Researcher: The target is an HTH arsR-type domain-containing protein: MENNSCIRQQADIEQIDRCKESVSELDESFDYLANGLSLVGNSVRLKILYLLFIEKRLCVCDLSDILGMNISAISQHLRKMKDRNLLETERDAQTIFYSLTAEYEKLLNPFFEILDKNKILETI

The starting design is a 92-residue minibinder: GEETEEERRRRRRRRLRFLALLALLAGGIAFLSGPDDEEVGERHAEQMIRLAKSMAREAREEGDDPEYERAMDQYAEFFEEALEKRRRRRAA

A model of the two together, with the target as the first chain:
Amino acid sequence: MENNSCIRQQADIEQIDRCKESVSELDESFDYLANGLSLVGNSVRLKILYLLFIEKRLCVCDLSDILGMNISAISQHLRKMKDRNLLETERDAQTIFYSLTAEYEKLLNPFFEILDKNKILETI
Amino acid sequence: GEETEEERRRRRRRRLRFLALLALLAGGIAFLSGPDDEEVGERHAEQMIRLAKSMAREAREEGDDPEYERAMDQYAEFFEEALEKRRRRRAA
């Protein structure tokens, strides 16, 4: 018979119950924030957002060449971000260009301005 | 090398500023992703405004990073404009 892999002297039932209640009351908030954060908490997606911040619009071929990734992988990231309204598209002749939506550009601008000056990476 | 008291204070200040920057970014994503009519979203935006203004004031008093001060002012404006827009839609 296998013993318990977790050892403690005594469970604090009141503490456990309080913590359960607290987590339950915040459950929807955690999901809400986690979904938003997961969108930009990916290195490839963050790089795409940065490139669109500096170049304003790019097609999937440009992103593939710049990032050294195949078009299928880039397209999956672009679709995810477009579905969440981070990106919008425009057609110019036969090419589809991606750009930041206005609201997300305003949100990301101060962050990328600081990052572009390399202050974040040097201080961490 | 041996870290001086001033170097330690400066490093802590930079870390706190970075955490505030991340909180404002995450808060903005949460705000833009949320429903337009939630009172929680408005309370959230008010908290973000207070954070941004507090960090801008701190940076202004230290005088050591004008770009950070500007970024914090921009985040305060972002949330103020977004909150105003939601309030106008409700009043209409």

Where do they meet?

Modeller: Binder helices 1 and 3 lie against a largely helical site. It includes the target's Tyr32 to Val40 and Glu103 to Lys117, where hydrophobic residues such as Leu107, Phe111 and Ile114 sit among charged ones. All structures and outcomes here are computed, not measured, and real binding may differ.

Researcher: What happens in the first trial, Ile29Val + Ala30Gly?

Modeller: In binder helix 1, Ile29 rests against the target's Gly36, Val40 and Leu107, and Ala30 against its Tyr32 and Leu33. The pair is predicted to be beneficial and becomes the current lead. Val29 keeps those neighbours and adds target Leu39 and Tyr104, with a backbone hydrogen bond to the tyrosine, while Gly30 only grazes target Tyr32 and Gly36. Smaller residues may let the helix settle closer, though neither substitution can be credited alone.

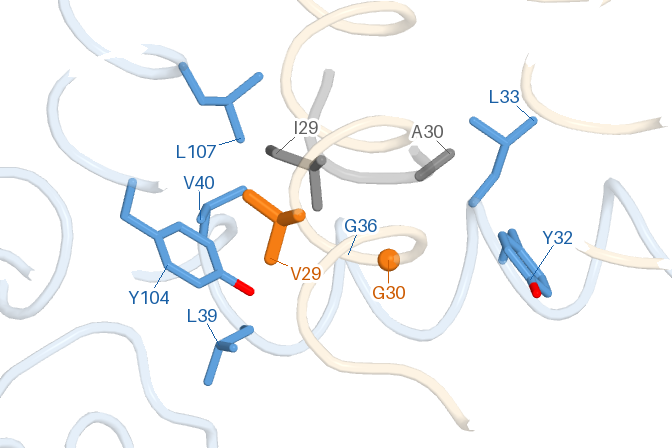
Ile29Val + Ala30Gly, with old side chains in gray, new in orange, and target residues including Tyr32, Leu39 and Tyr104 in blue. Throughout, dashed lines are the polar contacts of just the one model drawn; a bond that most other predictions lack is treated as absent in the text.

Researcher: What about Ala71Ser in helix 3?

Modeller: Ala71 touches target Ile114. Serine is expected to reduce affinity, so alanine stays. The serine contacts target Pro110 and Ile114 and hydrogen bonds to the Pro110 backbone, but that bond may not repay the cost of removing water from a hydroxyl in nonpolar surroundings.

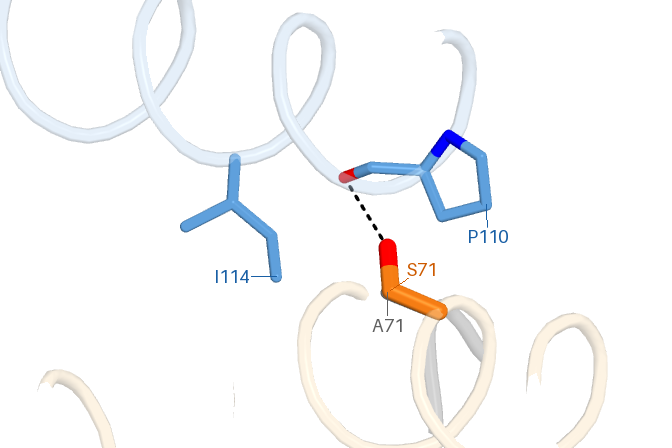
Ala71Ser beside target Pro110 and Ile114.

Researcher: How does Leu25Phe fare?

Modeller: Leu25, in helix 1, lies against target Phe111. The variant is a poorer predicted binder and is dropped. The ring reaches target Val40, Leu46 and Leu108 as well as Phe111, so lost contact is no explanation. Perhaps a rigid ring fits this hydrophobic pocket awkwardly.

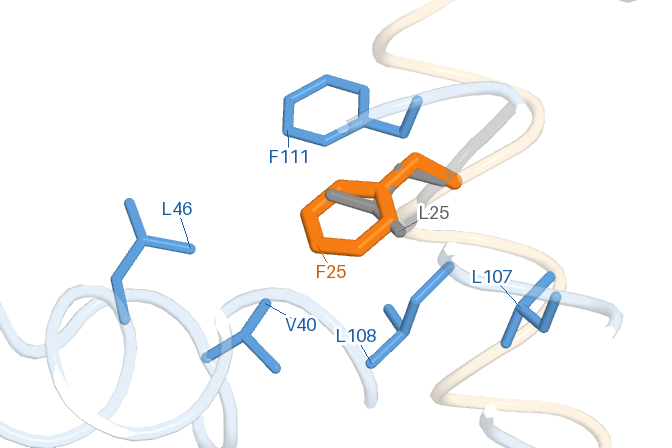
Leu25Phe with target Val40, Leu46, Leu108 and Phe111.

Researcher: And Tyr75Phe?

Modeller: Tyr75, in helix 3, sits against target Leu107 and Pro110 and hydrogen bonds to the Leu107 backbone. Removing its hydroxyl is predicted to be deleterious, and tyrosine is retained. Phenylalanine keeps both neighbours and adds target Phe111, which binder Leu22 stops touching. The missing hydrogen bond is the likely cost.

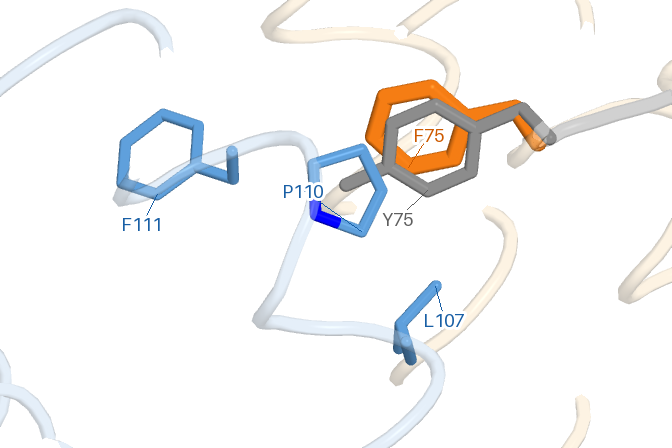
Tyr75Phe near target Leu107, Pro110 and Phe111.

Researcher: What does Ser33Gln do?

Modeller: Ser33, in helix 1, hydrogen bonds to target Arg84 and, through its backbone, to target Tyr104. Glutamine is expected to enhance affinity and joins the current lead. It bonds to both the side chain and backbone of Arg84 and to Tyr104, and also touches target Leu39. The longer reach of an amide that both donates and accepts hydrogen bonds probably outweighs losses elsewhere, including binder Val29's backbone bond and the salt bridge from binder Glu67 to target Lys117.

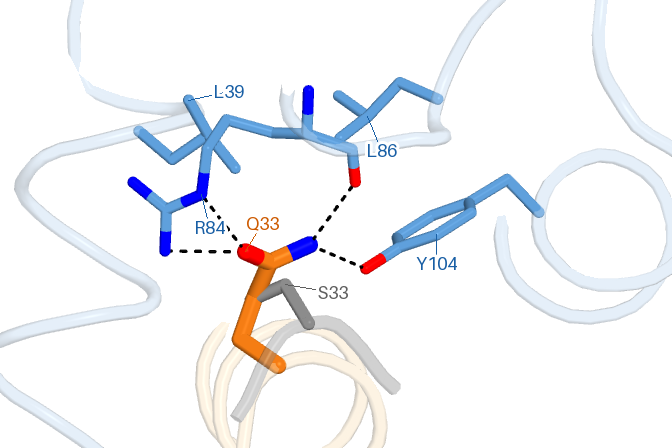
Ser33Gln among target Leu39, Arg84, Leu86 and Tyr104.

Researcher: What comes of shortening two acids with Glu38Asp + Glu81Asp?

Modeller: Glu38, in a binder loop, brushes target Tyr32, and Glu81, in helix 3, forms a salt bridge with target Lys106. The pair is predicted to be neutral and is not kept. Asp38 gains a hydrogen bond to Tyr32, and Asp81 preserves the bridge, suggesting that either acid can reach the lysine.

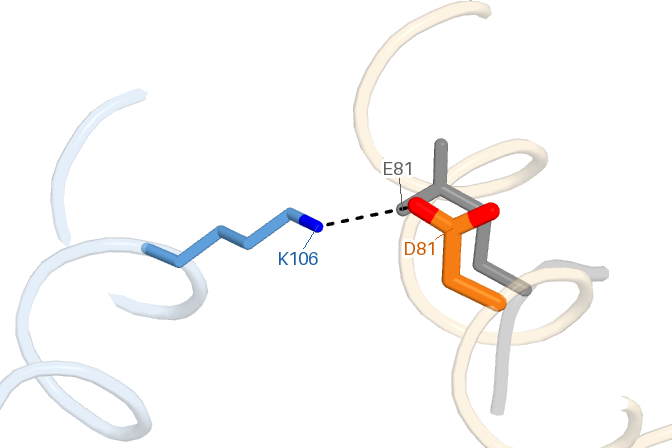
Glu81Asp with target Lys106.

Researcher: Does Arg14Ala matter?

Modeller: Arg14, in helix 1, has no consistent contact with the target. Predicted affinity is about the same, so the current lead stands. Alanine touches target Thr123, and binder Arg15 and Phe18 gain contacts nearby, while Leu25 and Glu67 lose some. These shifts may cancel or simply count for little.

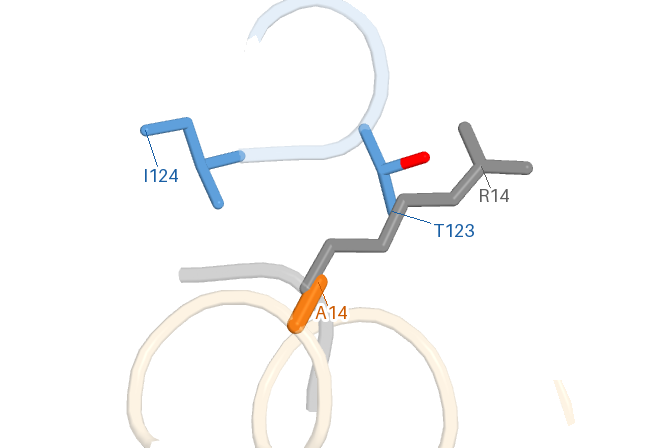
Arg14Ala near target Thr123 and Ile124.

Researcher: What about Leu25Met?

Modeller: In the current lead, Leu25 contacts target Leu107 and Phe111. Methionine gives a better predicted binder and is carried forward. It keeps Phe111 and exchanges Leu107 for target Val40 and Leu108. Phenylalanine reaches those too, so the advantage probably comes from a slender, flexible chain that adapts to the pocket.

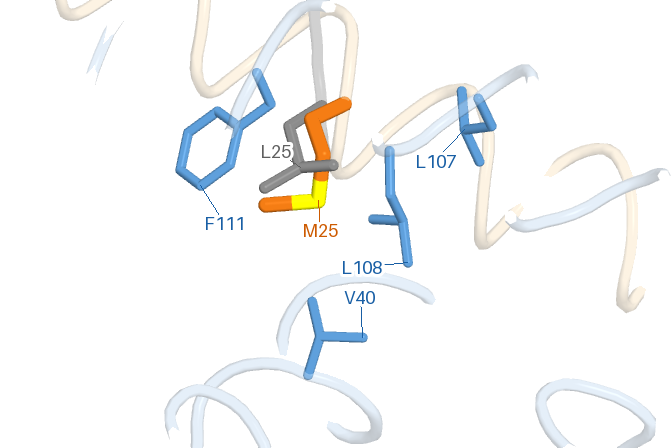
Leu25Met among target Val40, Leu107, Leu108 and Phe111.

Researcher: How does Met25Tyr + His44Phe compare?

Modeller: Met25 occupies that pocket, while His44, in binder helix 2, hydrogen bonds to target Ser29 and leans on target Tyr32. This trial is predicted to be strongly deleterious, and neither substitution is kept. Tyr25 touches the same residues as methionine. Phe44 contacts target Ser29, Tyr32 and Leu33 but has no hydrogen bond. A bulky ring with a hydroxyl in the pocket, the lost bond, or both could be responsible.

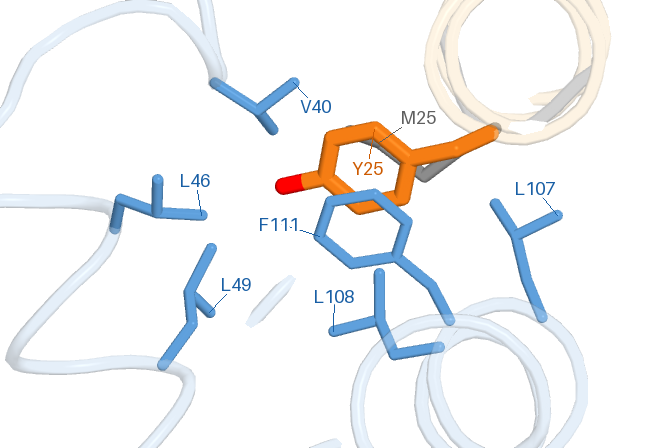
Met25Tyr with target Val40, Leu46, Leu49, Leu108 and Phe111.

Researcher: And Leu32Met + Gln47Leu?

Modeller: Binder Leu32, in helix 1, rests on target Glu103 and Tyr104, and Gln47, in helix 2, hydrogen bonds to target Ser29. Together the substitutions are expected to reduce affinity sharply, so both are discarded. Met32 adds target Leu107, but Leu47 hardly reaches Ser29, and binder Gly41 loses its backbone hydrogen bond to target Tyr32. Weaker anchoring of helix 2 is plausible, although the methionine may contribute.

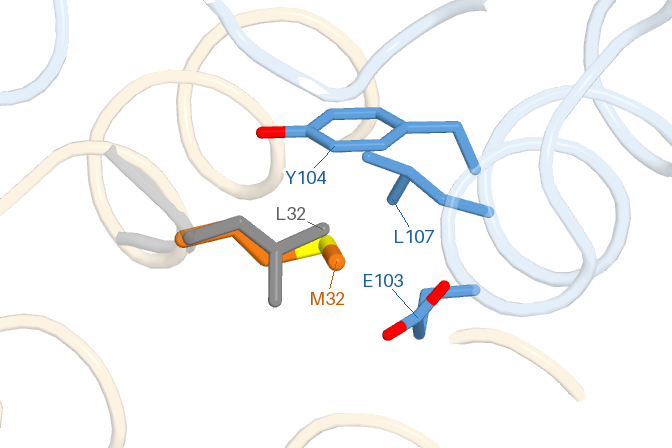
Leu32Met beside target Glu103, Tyr104 and Leu107.

Researcher: What happens with Ala23Val?

Modeller: Ala23, in helix 1, makes only glancing contact with target Leu33. The substitution is predicted to be neutral, and alanine remains. Valine's contact is just as faint, which suggests a position at the margin of the interface.

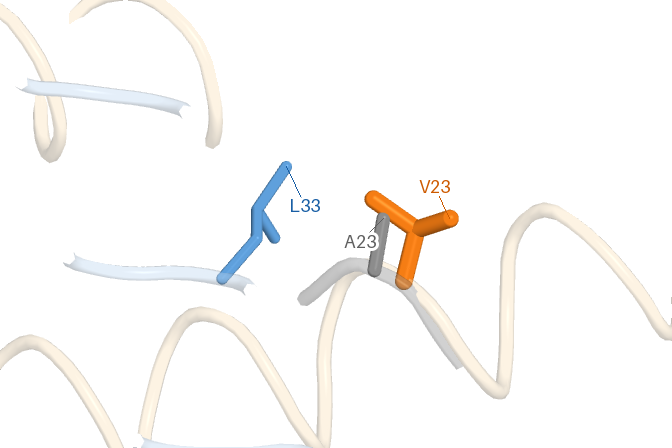
Ala23Val near target Leu33.

Researcher: What does Met25Gln do?

Modeller: Met25 nestles against target Val40, Leu108 and Phe111. The glutamine variant is a far poorer predicted binder and is set aside. It keeps Leu108 and Phe111 but loses Val40. Binder Gly41's backbone bond also disappears, although Gln47 gains a bond to the backbone of target Glu25. Glutamine resembles methionine in length and flexibility, so burying a polar amide is the likely problem.

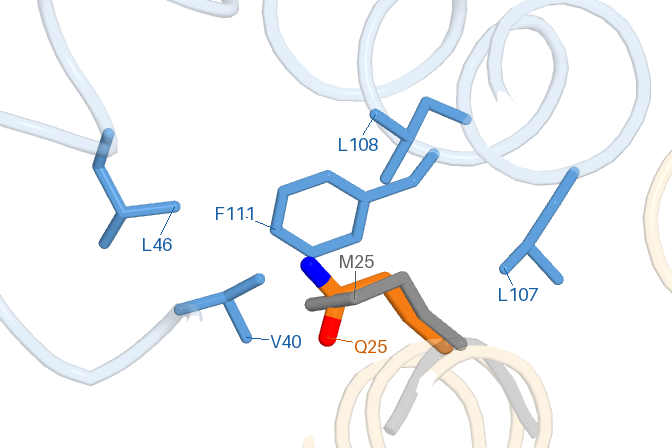
Met25Gln among target Val40, Leu108 and Phe111.

Researcher: How about Met25Leu + Asp65Asn?

Modeller: Met25 has the same pocket contacts, and Asp65, in a binder loop, has no lasting target partner. The combination is predicted to be deleterious, leaving the current lead unchanged. Leu25 touches only target Phe111, and Asn65 skims target Asn118. Poorer filling of the pocket is the probable cause, in line with the earlier comparison of leucine and methionine alone.

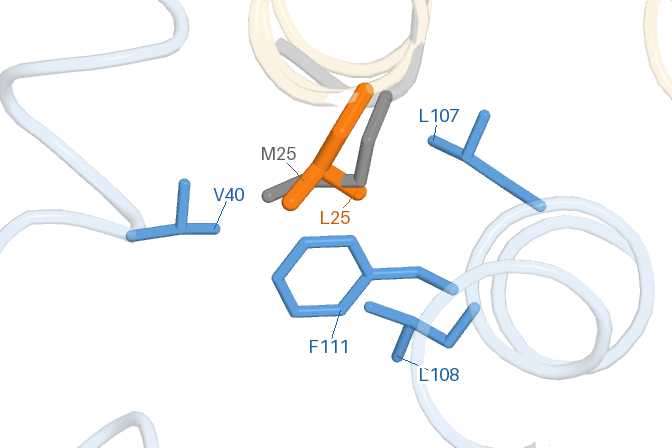
Met25Leu with target Val40, Leu107, Leu108 and Phe111.

Researcher: And Tyr68Leu?

Modeller: Tyr68, in helix 3, scarcely meets target Ile114. Expected affinity is essentially unchanged, and tyrosine stays. Leucine also just brushes Ile114, so the ring appears to add little to the interface.

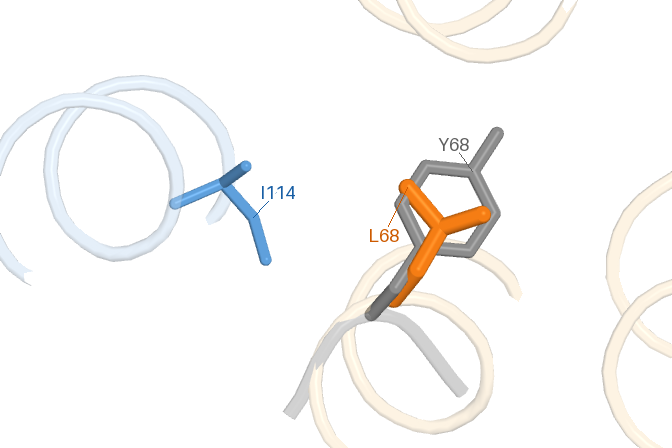
Tyr68Leu beside target Ile114.

Researcher: What is the result of His44Tyr + Phe78Val?

Modeller: His44 bonds to target Ser29 and touches Tyr32, while Phe78, in binder helix 3, covers target Lys106 and Leu107. The pair is expected to reduce affinity and is not adopted. Both new residues keep the same neighbours, but Tyr44 lacks the hydrogen bond, and valine offers less nonpolar surface. Either could account for the decline.

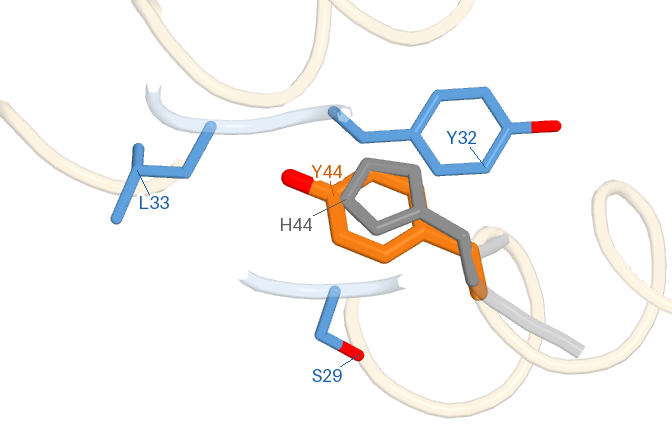
His44Tyr near target Ser29, Tyr32 and Leu33.

Researcher: What about restoring two starting residues with Gly30Ala + Gln33Ser?

Modeller: Gly30 lightly touches target Tyr32 and Gly36, and Gln33 bonds to target Arg84 and Tyr104. The result is a much poorer predicted binder, so glycine and glutamine remain. Ala30 gains contact and a backbone hydrogen bond with Tyr32, but Ser33 makes no hydrogen bonds to the target, and binder Gly41 and Gln47 lose theirs. Losing glutamine probably matters, given its predicted benefit alone. The added methyl may also shift the binder, but no trial isolates it.

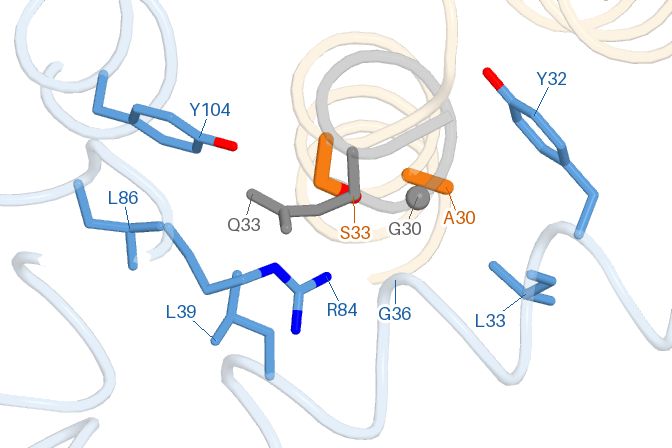
Gly30Ala + Gln33Ser with target Tyr32, Gly36, Arg84 and Tyr104.

Researcher: Which design is best overall?

Modeller: The one carrying Leu25Met + Ile29Val + Ala30Gly + Ser33Gln. It is a far better predicted binder than the start, with a confidently modelled interface. Its sequence is: GEETEEERRRRRRRRLRFLALLALMAGGVGFLQGPDDEEVGERHAEQMIRLAKSMAREAREEGDDPEYERAMDQYAEFFEEALEKRRRRRAA

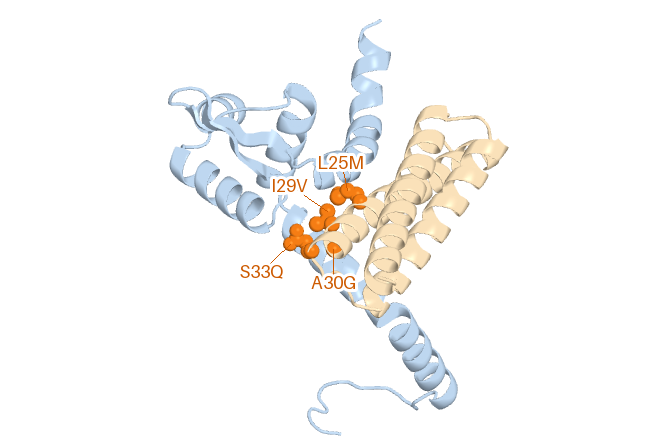
The whole final complex, with the target in pale blue, the binder in pale orange and side chains that differ from the start as orange spheres.

Researcher: So what does this target want from a binder?

Modeller: The predictions favor a closely fitted hydrophobic centre bordered by hydrogen bonds. On binder helix 1, they favor flexible, nonpolar methionine at 25, facing target Val40, Leu108 and Phe111. They also favor valine at 29 and glycine at 30, judged as a pair, and glutamine at 33 to reach target Arg84 and Tyr104.

On helix 3, they favor small, nonpolar alanine at 71 and tyrosine at 75, whose hydroxyl meets the backbone of target Leu107. Phenylalanine at 78 seems worth keeping, as do helix 2's His44 and Gln47, both bonded to target Ser29, though that evidence comes only from paired substitutions. The changes tried at binder positions 14, 23, 38, 68 and 81 make little predicted difference.

The predictions argue against a rigid ring or polar amide at 25, serine at 71, and giving up hydrogen bonds for extra nonpolar contact. On this target, a side chain's shape and polarity appear to count for more than how many residues it touches.